# Editing a minibinder against Spo0E

The binder covers a mostly helical surface of the sporulation protein Spo0E from Paenibacillus. This surface mixes leucines and tyrosines with charged side chains, and includes a short loop carrying a leucine and a methionine.

Target sequence: MLLVPGSFDLQSSISLEIEKLRERLVSLGIRFGLMHPEVQECSRQLDELLLQYYEIVRHHKNNPS

Starting binder, 83 residues: SVEEIKRKIRENIEELKEIIREKLLENPPPPVFGELTVIATLAKEVGLFDEVAEEFKELLRENYGSEKYLEIAEALFERIRNR

Computed backbone of the complex, before any changes:
Amino acid sequence: MLLVPGSFDLQSSISLEIEKLRERLVSLGIRFGLMHPEVQECSRQLDELLLQYYEIVRHHKNNPS
Amino acid sequence: SVEEIKRKIRENIEELKEIIREKLLENPPPPVFGELTVIATLAKEVGLFDEVAEEFKELLRENYGSEKYLEIAEALFERIRNR
């Protein structure tokens, strides 16, 4: 069974972005405080990526190809 | 001083708890994984990680009807714990 090419690359790409956003969020939060607009925006972006990553990982786990 | 830094970190943790509680009252409640990332990272710095992680898992369990968000939060805490 062949993997869908874009879905495998997408999982790795999102995981890398998650790690970059985590580092940025902690750095910004320490420097500017949690209520700063850039910190809140970074937090929202991380939320979205974690939800996407979770769905990709669940799908591959349940339907390994 | 180290004591002043730790005190500010504990204050930030309490502020984060209030932010998260307020967001969980929205309809529908938004994800709060960014806030959990920051609070767990800060808690680790002051030796409070396990207490904070357990407190927030219970809070999420009480306020979300979806096991998906709890599963994501648990995975997130384990990533932070292991760094």

All structures and binding outcomes here are computed predictions, not laboratory measurements. Each trial edits the template, the best design so far, and is compared with it. Residues belong to the binder unless assigned to the target.

## Trial 1: F33Q+Y69R

Phe33 packs against the target's Asp47, Leu50 and Leu51, and Tyr69 against that same Leu51. Does F33Q+Y69R reduce predicted binding?

Result: Yes, it reduces it, and no reliable pose emerges. Polar side chains probably suit this leucine patch poorly. The template stays.

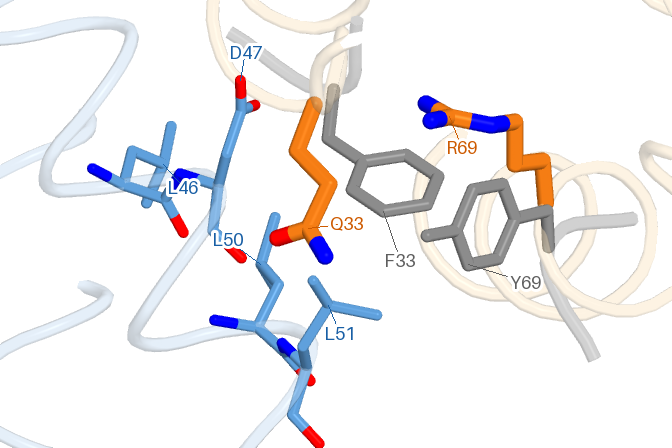
F33Q+Y69R laid onto the earlier pose near the target's Asp47, Leu50 and Leu51, with old side chains gray, new ones orange and target residues blue. Throughout, dashed lines are the polar contacts of just the one model drawn; the description keeps to bonds found in a majority of the models.

## Trial 2: I5L+E26L

Neither Ile5 nor Glu26 touches the target consistently. Would I5L+E26L likely compromise the binder's hold?

Result: Unlikely; the predicted hold tightens greatly, making this the template. Neither leucine makes steady contact, so the effect seems indirect. Lys8 and Glu15 gain hydrogen bonds to the target's backbone at Ile30 and Leu34, respectively. Asn12 replaces Leu16 against the target's Leu34, and Tyr69 loses its packing.

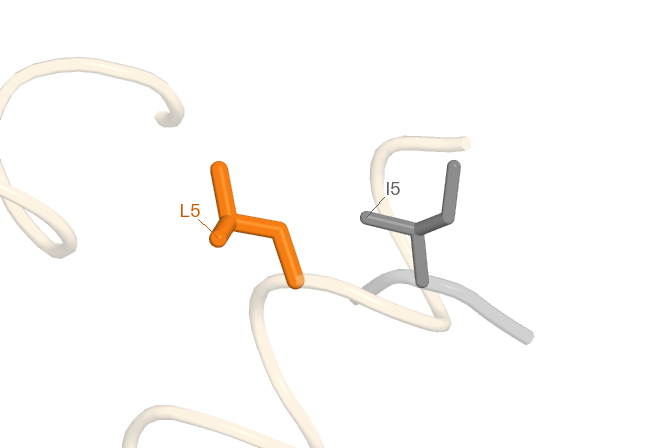
I5L, with the old binder laid onto the new pose and no target residue near enough to draw.

## Trial 3: N12L+K23Y

Asn12 rests on the target's Leu34, and Lys23 hydrogen-bonds to its Gln40. True or false: N12L+K23Y would boost predicted affinity.

Result: True, predicted affinity goes up, and both edits join the template. Leu12 offers the target's Leu34 a plausibly better, nonpolar partner, while Tyr23 packs against and hydrogen-bonds to its Arg44. Either could be responsible.

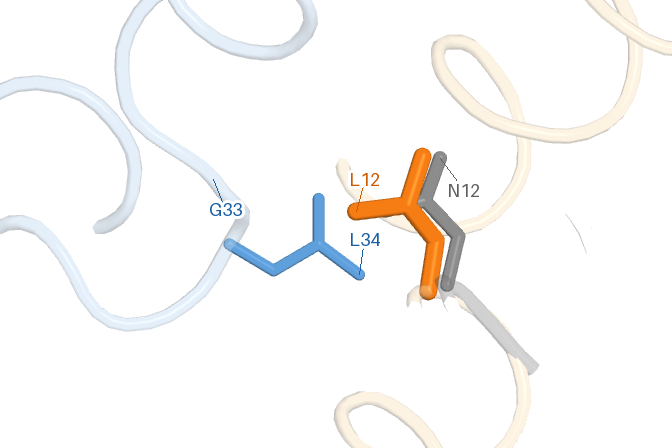
N12L beside the target's Gly33 and Leu34.

## Trial 4: V32L+A75K

Val32 grazes the target's Arg44 and Asp47, while Ala75 has no steady contact. Does V32L+A75K do anything to binding at all?

Result: Yes, it weakens predicted binding, so the template stands. Neither new residue gains a partner, and Glu35 loses a backbone hydrogen bond to the target's Ser43, which may contribute.

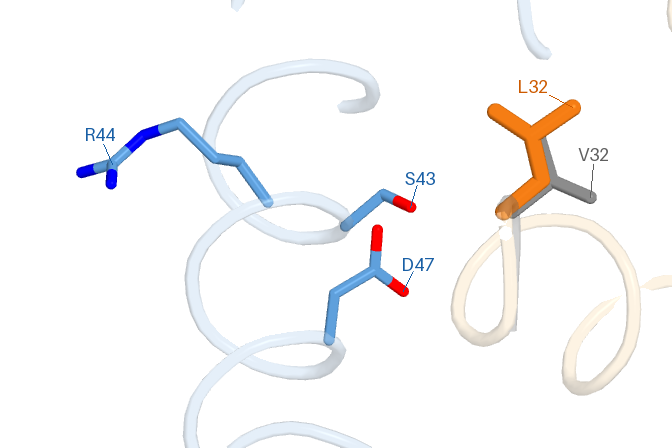
V32L near the target's Ser43, Arg44 and Asp47.

## Trial 5: E15Q+E35I

Glu15 packs on the target's Leu34 and Met35, hydrogen-bonding to the Leu34 backbone. Glu35 touches the target's Leu34, hydrogen-bonds to its Ser43 and forms a salt bridge with its Arg44. Does E15Q+E35I reduce predicted binding?

Result: Yes, sharply, leaving no dependable pose. Isoleucine cannot supply Glu35's polar side-chain interactions, a possible cause. Neither edit is kept.

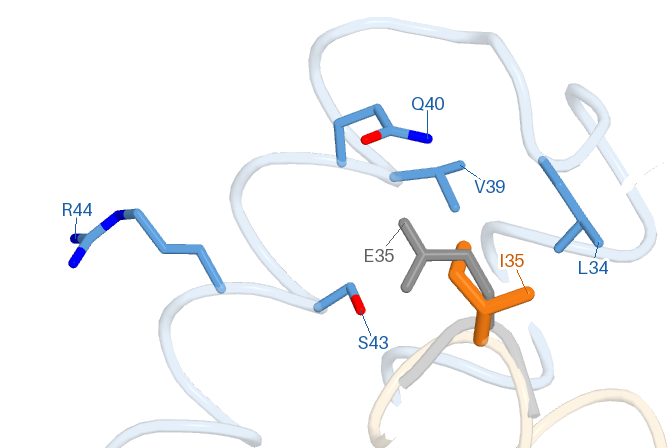
E35I near the target's Leu34, Ser43 and Arg44.

## Trial 6: K8W+P30D+V32K

Lys8 brushes the target's Ile30, Pro30 packs on its Arg44, and Val32 skims its Arg44 and Asp47. Would these edits likely compromise the hold?

Result: Yes, severely, by prediction, and they are dropped. Asp30 sits near the target's Asp47, where like charges may repel. Trp8 finds no steady partner, Lys32 makes only slight contact, and Glu15 loses its grip on the target's loop.

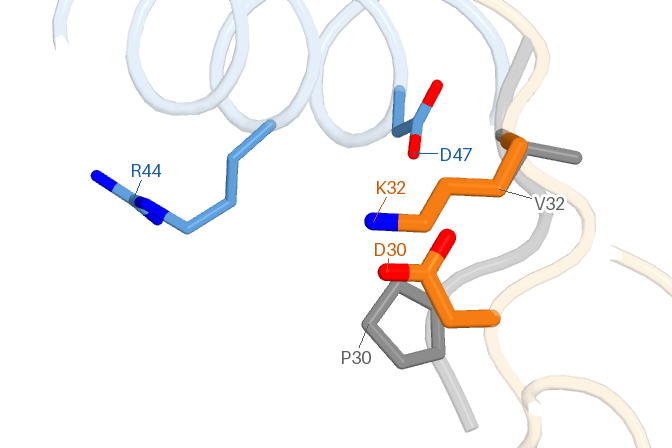
P30D+V32K near the target's Arg44 and Asp47.

## Trial 7: K8D+F33Y+Y69R

Lys8 and Tyr69 lightly touch the target's Ile30 and Leu51, respectively, while Phe33 lies against its Asp47 and Leu50. True or false: K8D+F33Y+Y69R would boost affinity.

Result: False; predicted affinity plunges, with no trustworthy pose. Added polarity beside the target's leucines may again be costly, though the charge reversal at position 8 could also matter. The template stays.

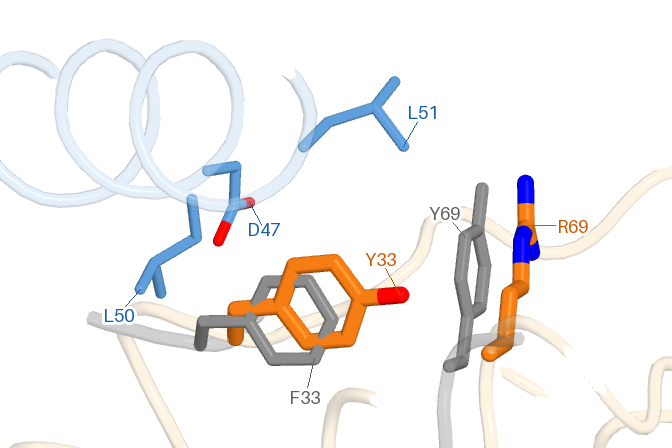
F33Y+Y69R near the target's Asp47, Leu50 and Leu51.

## Trial 8: P30Y+P31V

Pro30 and Pro31 rest on the target's Arg44 and Asp47, respectively. Does P30Y+P31V do anything to binding?

Result: Yes, predicted binding weakens greatly, and the pair is discarded. Tyr30 only grazes the target's Asp47, although Val31 makes backbone hydrogen bonds to its Ser43 and Asp47. Proline rings restrict the backbone, so they may have been holding this loop in shape.

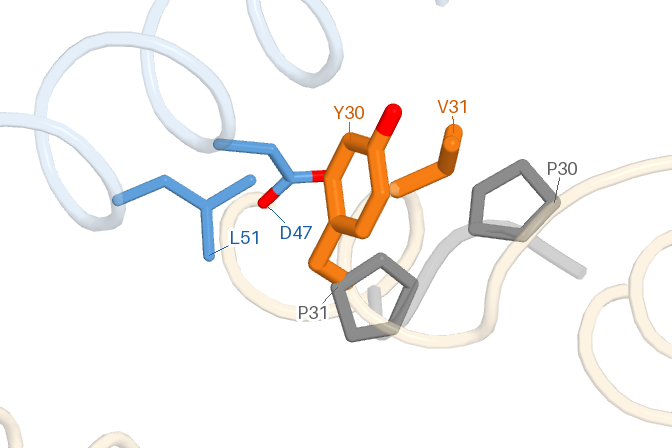
P30Y+P31V near the target's Asp47 and Leu51, with the old binder laid onto the new pose.

## Trial 9: P30D+R79L

Pro30 contacts the target's Arg44. Arg79 hydrogen-bonds to the target's Ser15, packs on its Ile18 and pairs with its Glu19. Does P30D+R79L reduce predicted binding?

Result: Yes, heavily, so the template remains. Asp30 has no steady contact, and Leu79 rests on the target's Tyr53 instead. Losing either the proline or the salt bridge could explain the drop.

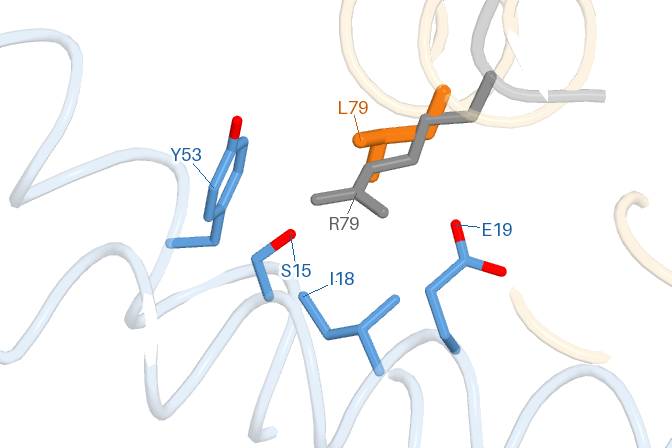
R79L among the target's Ser15, Ile18, Glu19 and Tyr53.

## Trial 10: F33L+V38I

Phe33 packs on the target's Asp47 and Leu50, and Val38 nestles against its Leu25, Gly29 and Leu34. Would F33L+V38I likely compromise the hold?

Result: Yes, the predicted hold loosens greatly, and neither edit is kept. Leu33 retains the same partners, but Ile38 trades the target's Gly29 and Leu34 for its Val26. Ile39 also loses the target's Leu34. Shape, beyond hydrophobicity alone, seems to matter.

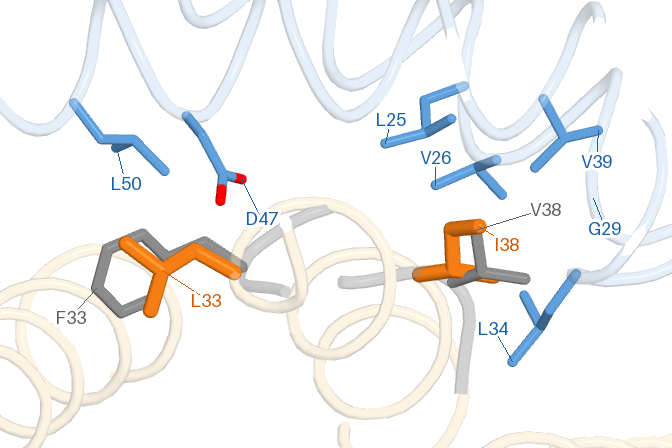
F33L+V38I with the target's Leu25, Val26, Gly29, Leu34, Asp47 and Leu50.

## Trial 11: V32I+E71D+I80Y

Val32 skims the target's Arg44 and Asp47, and Ile80 its Arg22. Glu71 packs against and hydrogen-bonds to the target's Tyr54. True or false: these edits would boost affinity.

Result: False; predicted affinity falls steeply, and the template stands. Ile32 gains a backbone hydrogen bond to the target's Asp47 and Tyr80 packs on its Arg22. However, Asp71, perhaps too short, loses the target's Tyr54, and the whole pose shifts.

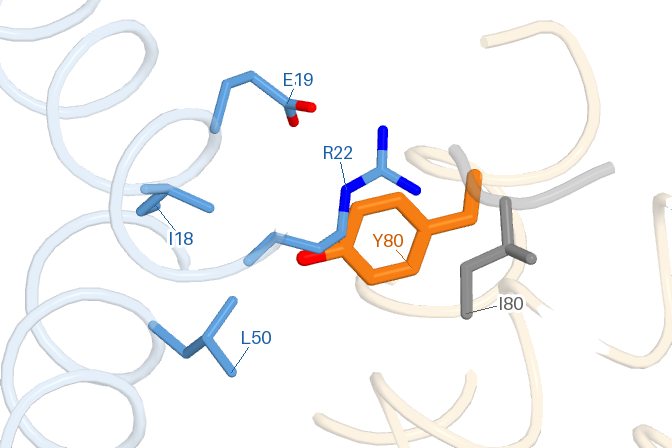
I80Y near the target's Ile18, Glu19 and Arg22.

## Trial 12: L12Q+P30Y

Leu12 lies on the target's Leu34, and Pro30 on its Arg44. Does L12Q+P30Y do anything to binding?

Result: Yes, predicted binding weakens drastically, with no credible pose. The pair removes both a nonpolar contact and a loop proline, and either may matter. The template stays.

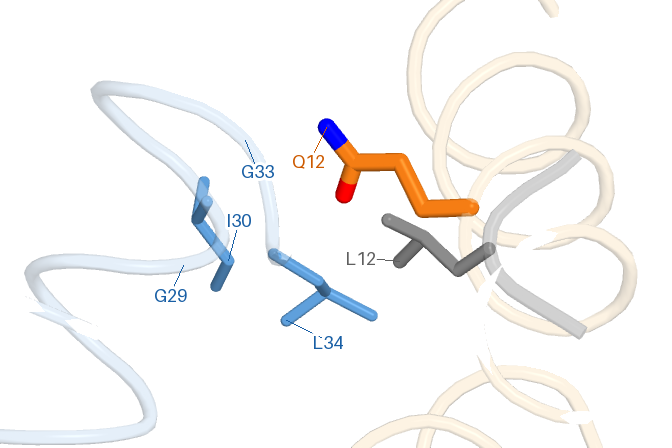
L12Q beside the target's Ile30, Gly33 and Leu34.

## Trial 13: V32L+K68E+Y69H

Val32 brushes the target's Arg44 and Asp47, and Tyr69 its Leu51. Lys68 packs on the target's Tyr54 and pairs with its Glu55. Does V32L+K68E+Y69H reduce predicted binding?

Result: Yes, it reduces it, so the edits are dropped. Glu68 forms a salt bridge with the target's Arg58 but sits near its like-charged Glu55. His69 has no steady partner, and Glu71 and Ile72 each lose some packing, perhaps outweighing the new bridge.

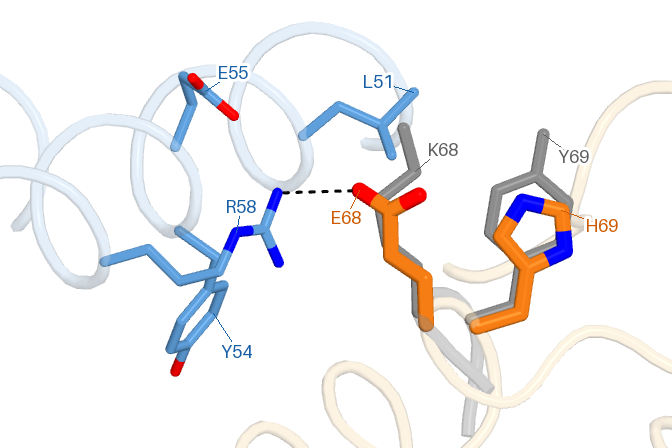
K68E+Y69H near the target's Leu51, Tyr54, Glu55 and Arg58.

## Trial 14: I19V+E35Y

Ile19 packs on the target's Leu34 and Met35, while Glu35 engages its Leu34, Ser43 and Arg44. Would I19V+E35Y likely compromise the hold?

Result: Yes, the predicted loss is large, and the pose is uncertain. Valine offers less packing surface and tyrosine lacks the negative charge; both may contribute. The template remains.

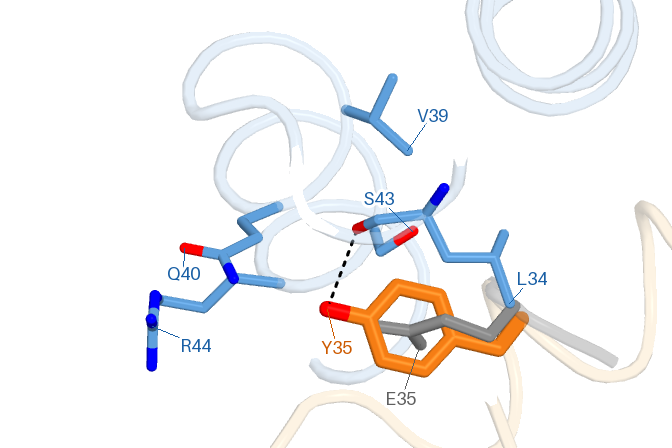
E35Y near the target's Leu34, Ser43 and Arg44.

## Trial 15: E15N+E35K

Glu15 holds the target's loop at Leu34 and Met35, and Glu35 pairs with its Arg44. True or false: E15N+E35K would boost affinity.

Result: False; predicted affinity drops sharply, without a reliable pose. Lysine could repel the target's Arg44, and asparagine may fall short of the loop. Neither is kept.

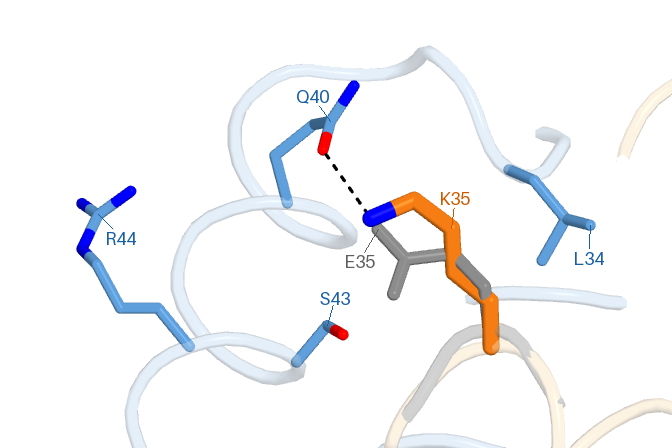
E35K near the target's Gln40, Ser43 and Arg44.

## Trial 16: E15Q+F56L+R83Q

Glu15 contacts the target's Leu34 and Met35, Phe56 has no steady partner, and Arg83 sits near the target's like-charged Arg22. Does E15Q+F56L+R83Q do anything to binding?

Result: Yes, it strengthens predicted binding and becomes the template. Gln15 preserves the packing and backbone hydrogen bond, Leu56 stays off the interface, and neutral Gln83 may relieve repulsion. No edit can be credited alone, but tolerance of Gln15 points toward E35I as the problem in trial 5.

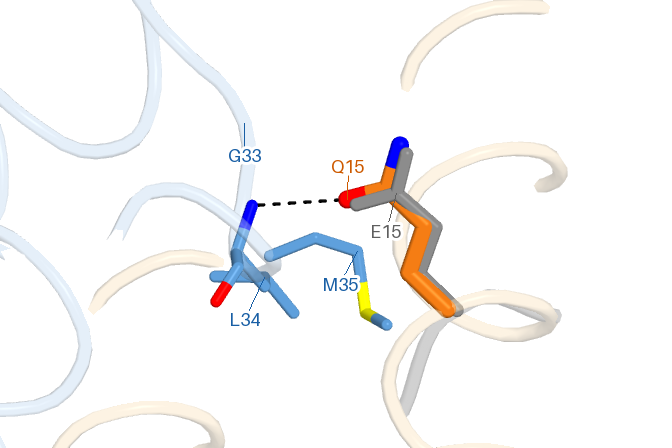
E15Q beside the target's Gly33, Leu34 and Met35.

## Trial 17: I19V+E35W

Ile19 rests on the target's Leu34 and Met35, and Glu35 bonds with its Ser43 and Arg44. Does I19V+E35W reduce predicted binding?

Result: Yes, greatly, so the template stands. Trp35 packs on the target's Leu34 and Met35 but gives up the polar bonds. Val19 only grazes the target's Met35, and Gln15 loses its contacts, suggesting that the bulky ring disturbs this area.

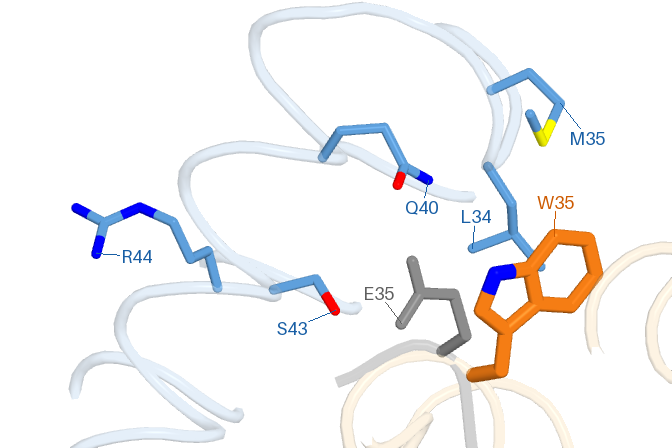
E35W among the target's Leu34, Met35, Ser43 and Arg44.

## What the target wants from a binder

The best design comes from trial 16 and carries I5L+N12L+E15Q+K23Y+E26L+F56L+R83Q. Its modelled interface is confident, and it is predicted to bind far better than the start.

Final sequence: SVEELKRKIRELIEQLKEIIREYLLLNPPPPVFGELTVIATLAKEVGLFDEVAEELKELLRENYGSEKYLEIAEALFERIRNQ

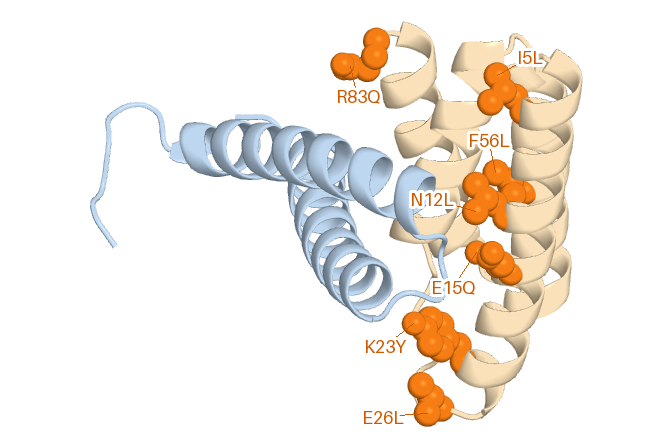
The final complex, with the target pale blue, the binder pale orange and side chains that differ from the start as orange spheres.

The predictions favor surrounding the target's Leu34 with nonpolar Leu12, Ile19, Val38 and Ile39, while glutamine or glutamate at 15 reaches its backbone. They favor Phe33 on the target's Leu50 and Leu51, and Glu35, Tyr23 and Pro30 around its Arg44, with Pro31 on its Asp47. Lys68 and Glu71 suit the target's Tyr54 and Glu55 region, and Arg79 suits its Ser15 and Glu19. Leucines at 5 and 26 are favored together, despite lacking steady contacts.

The predictions discourage replacing Glu35 or the loop prolines, adding polarity at 33 and 69, shortening residues 19 or 71, and placing like charges side by side. Because every trial combines edits, these preferences for individual positions remain inferences.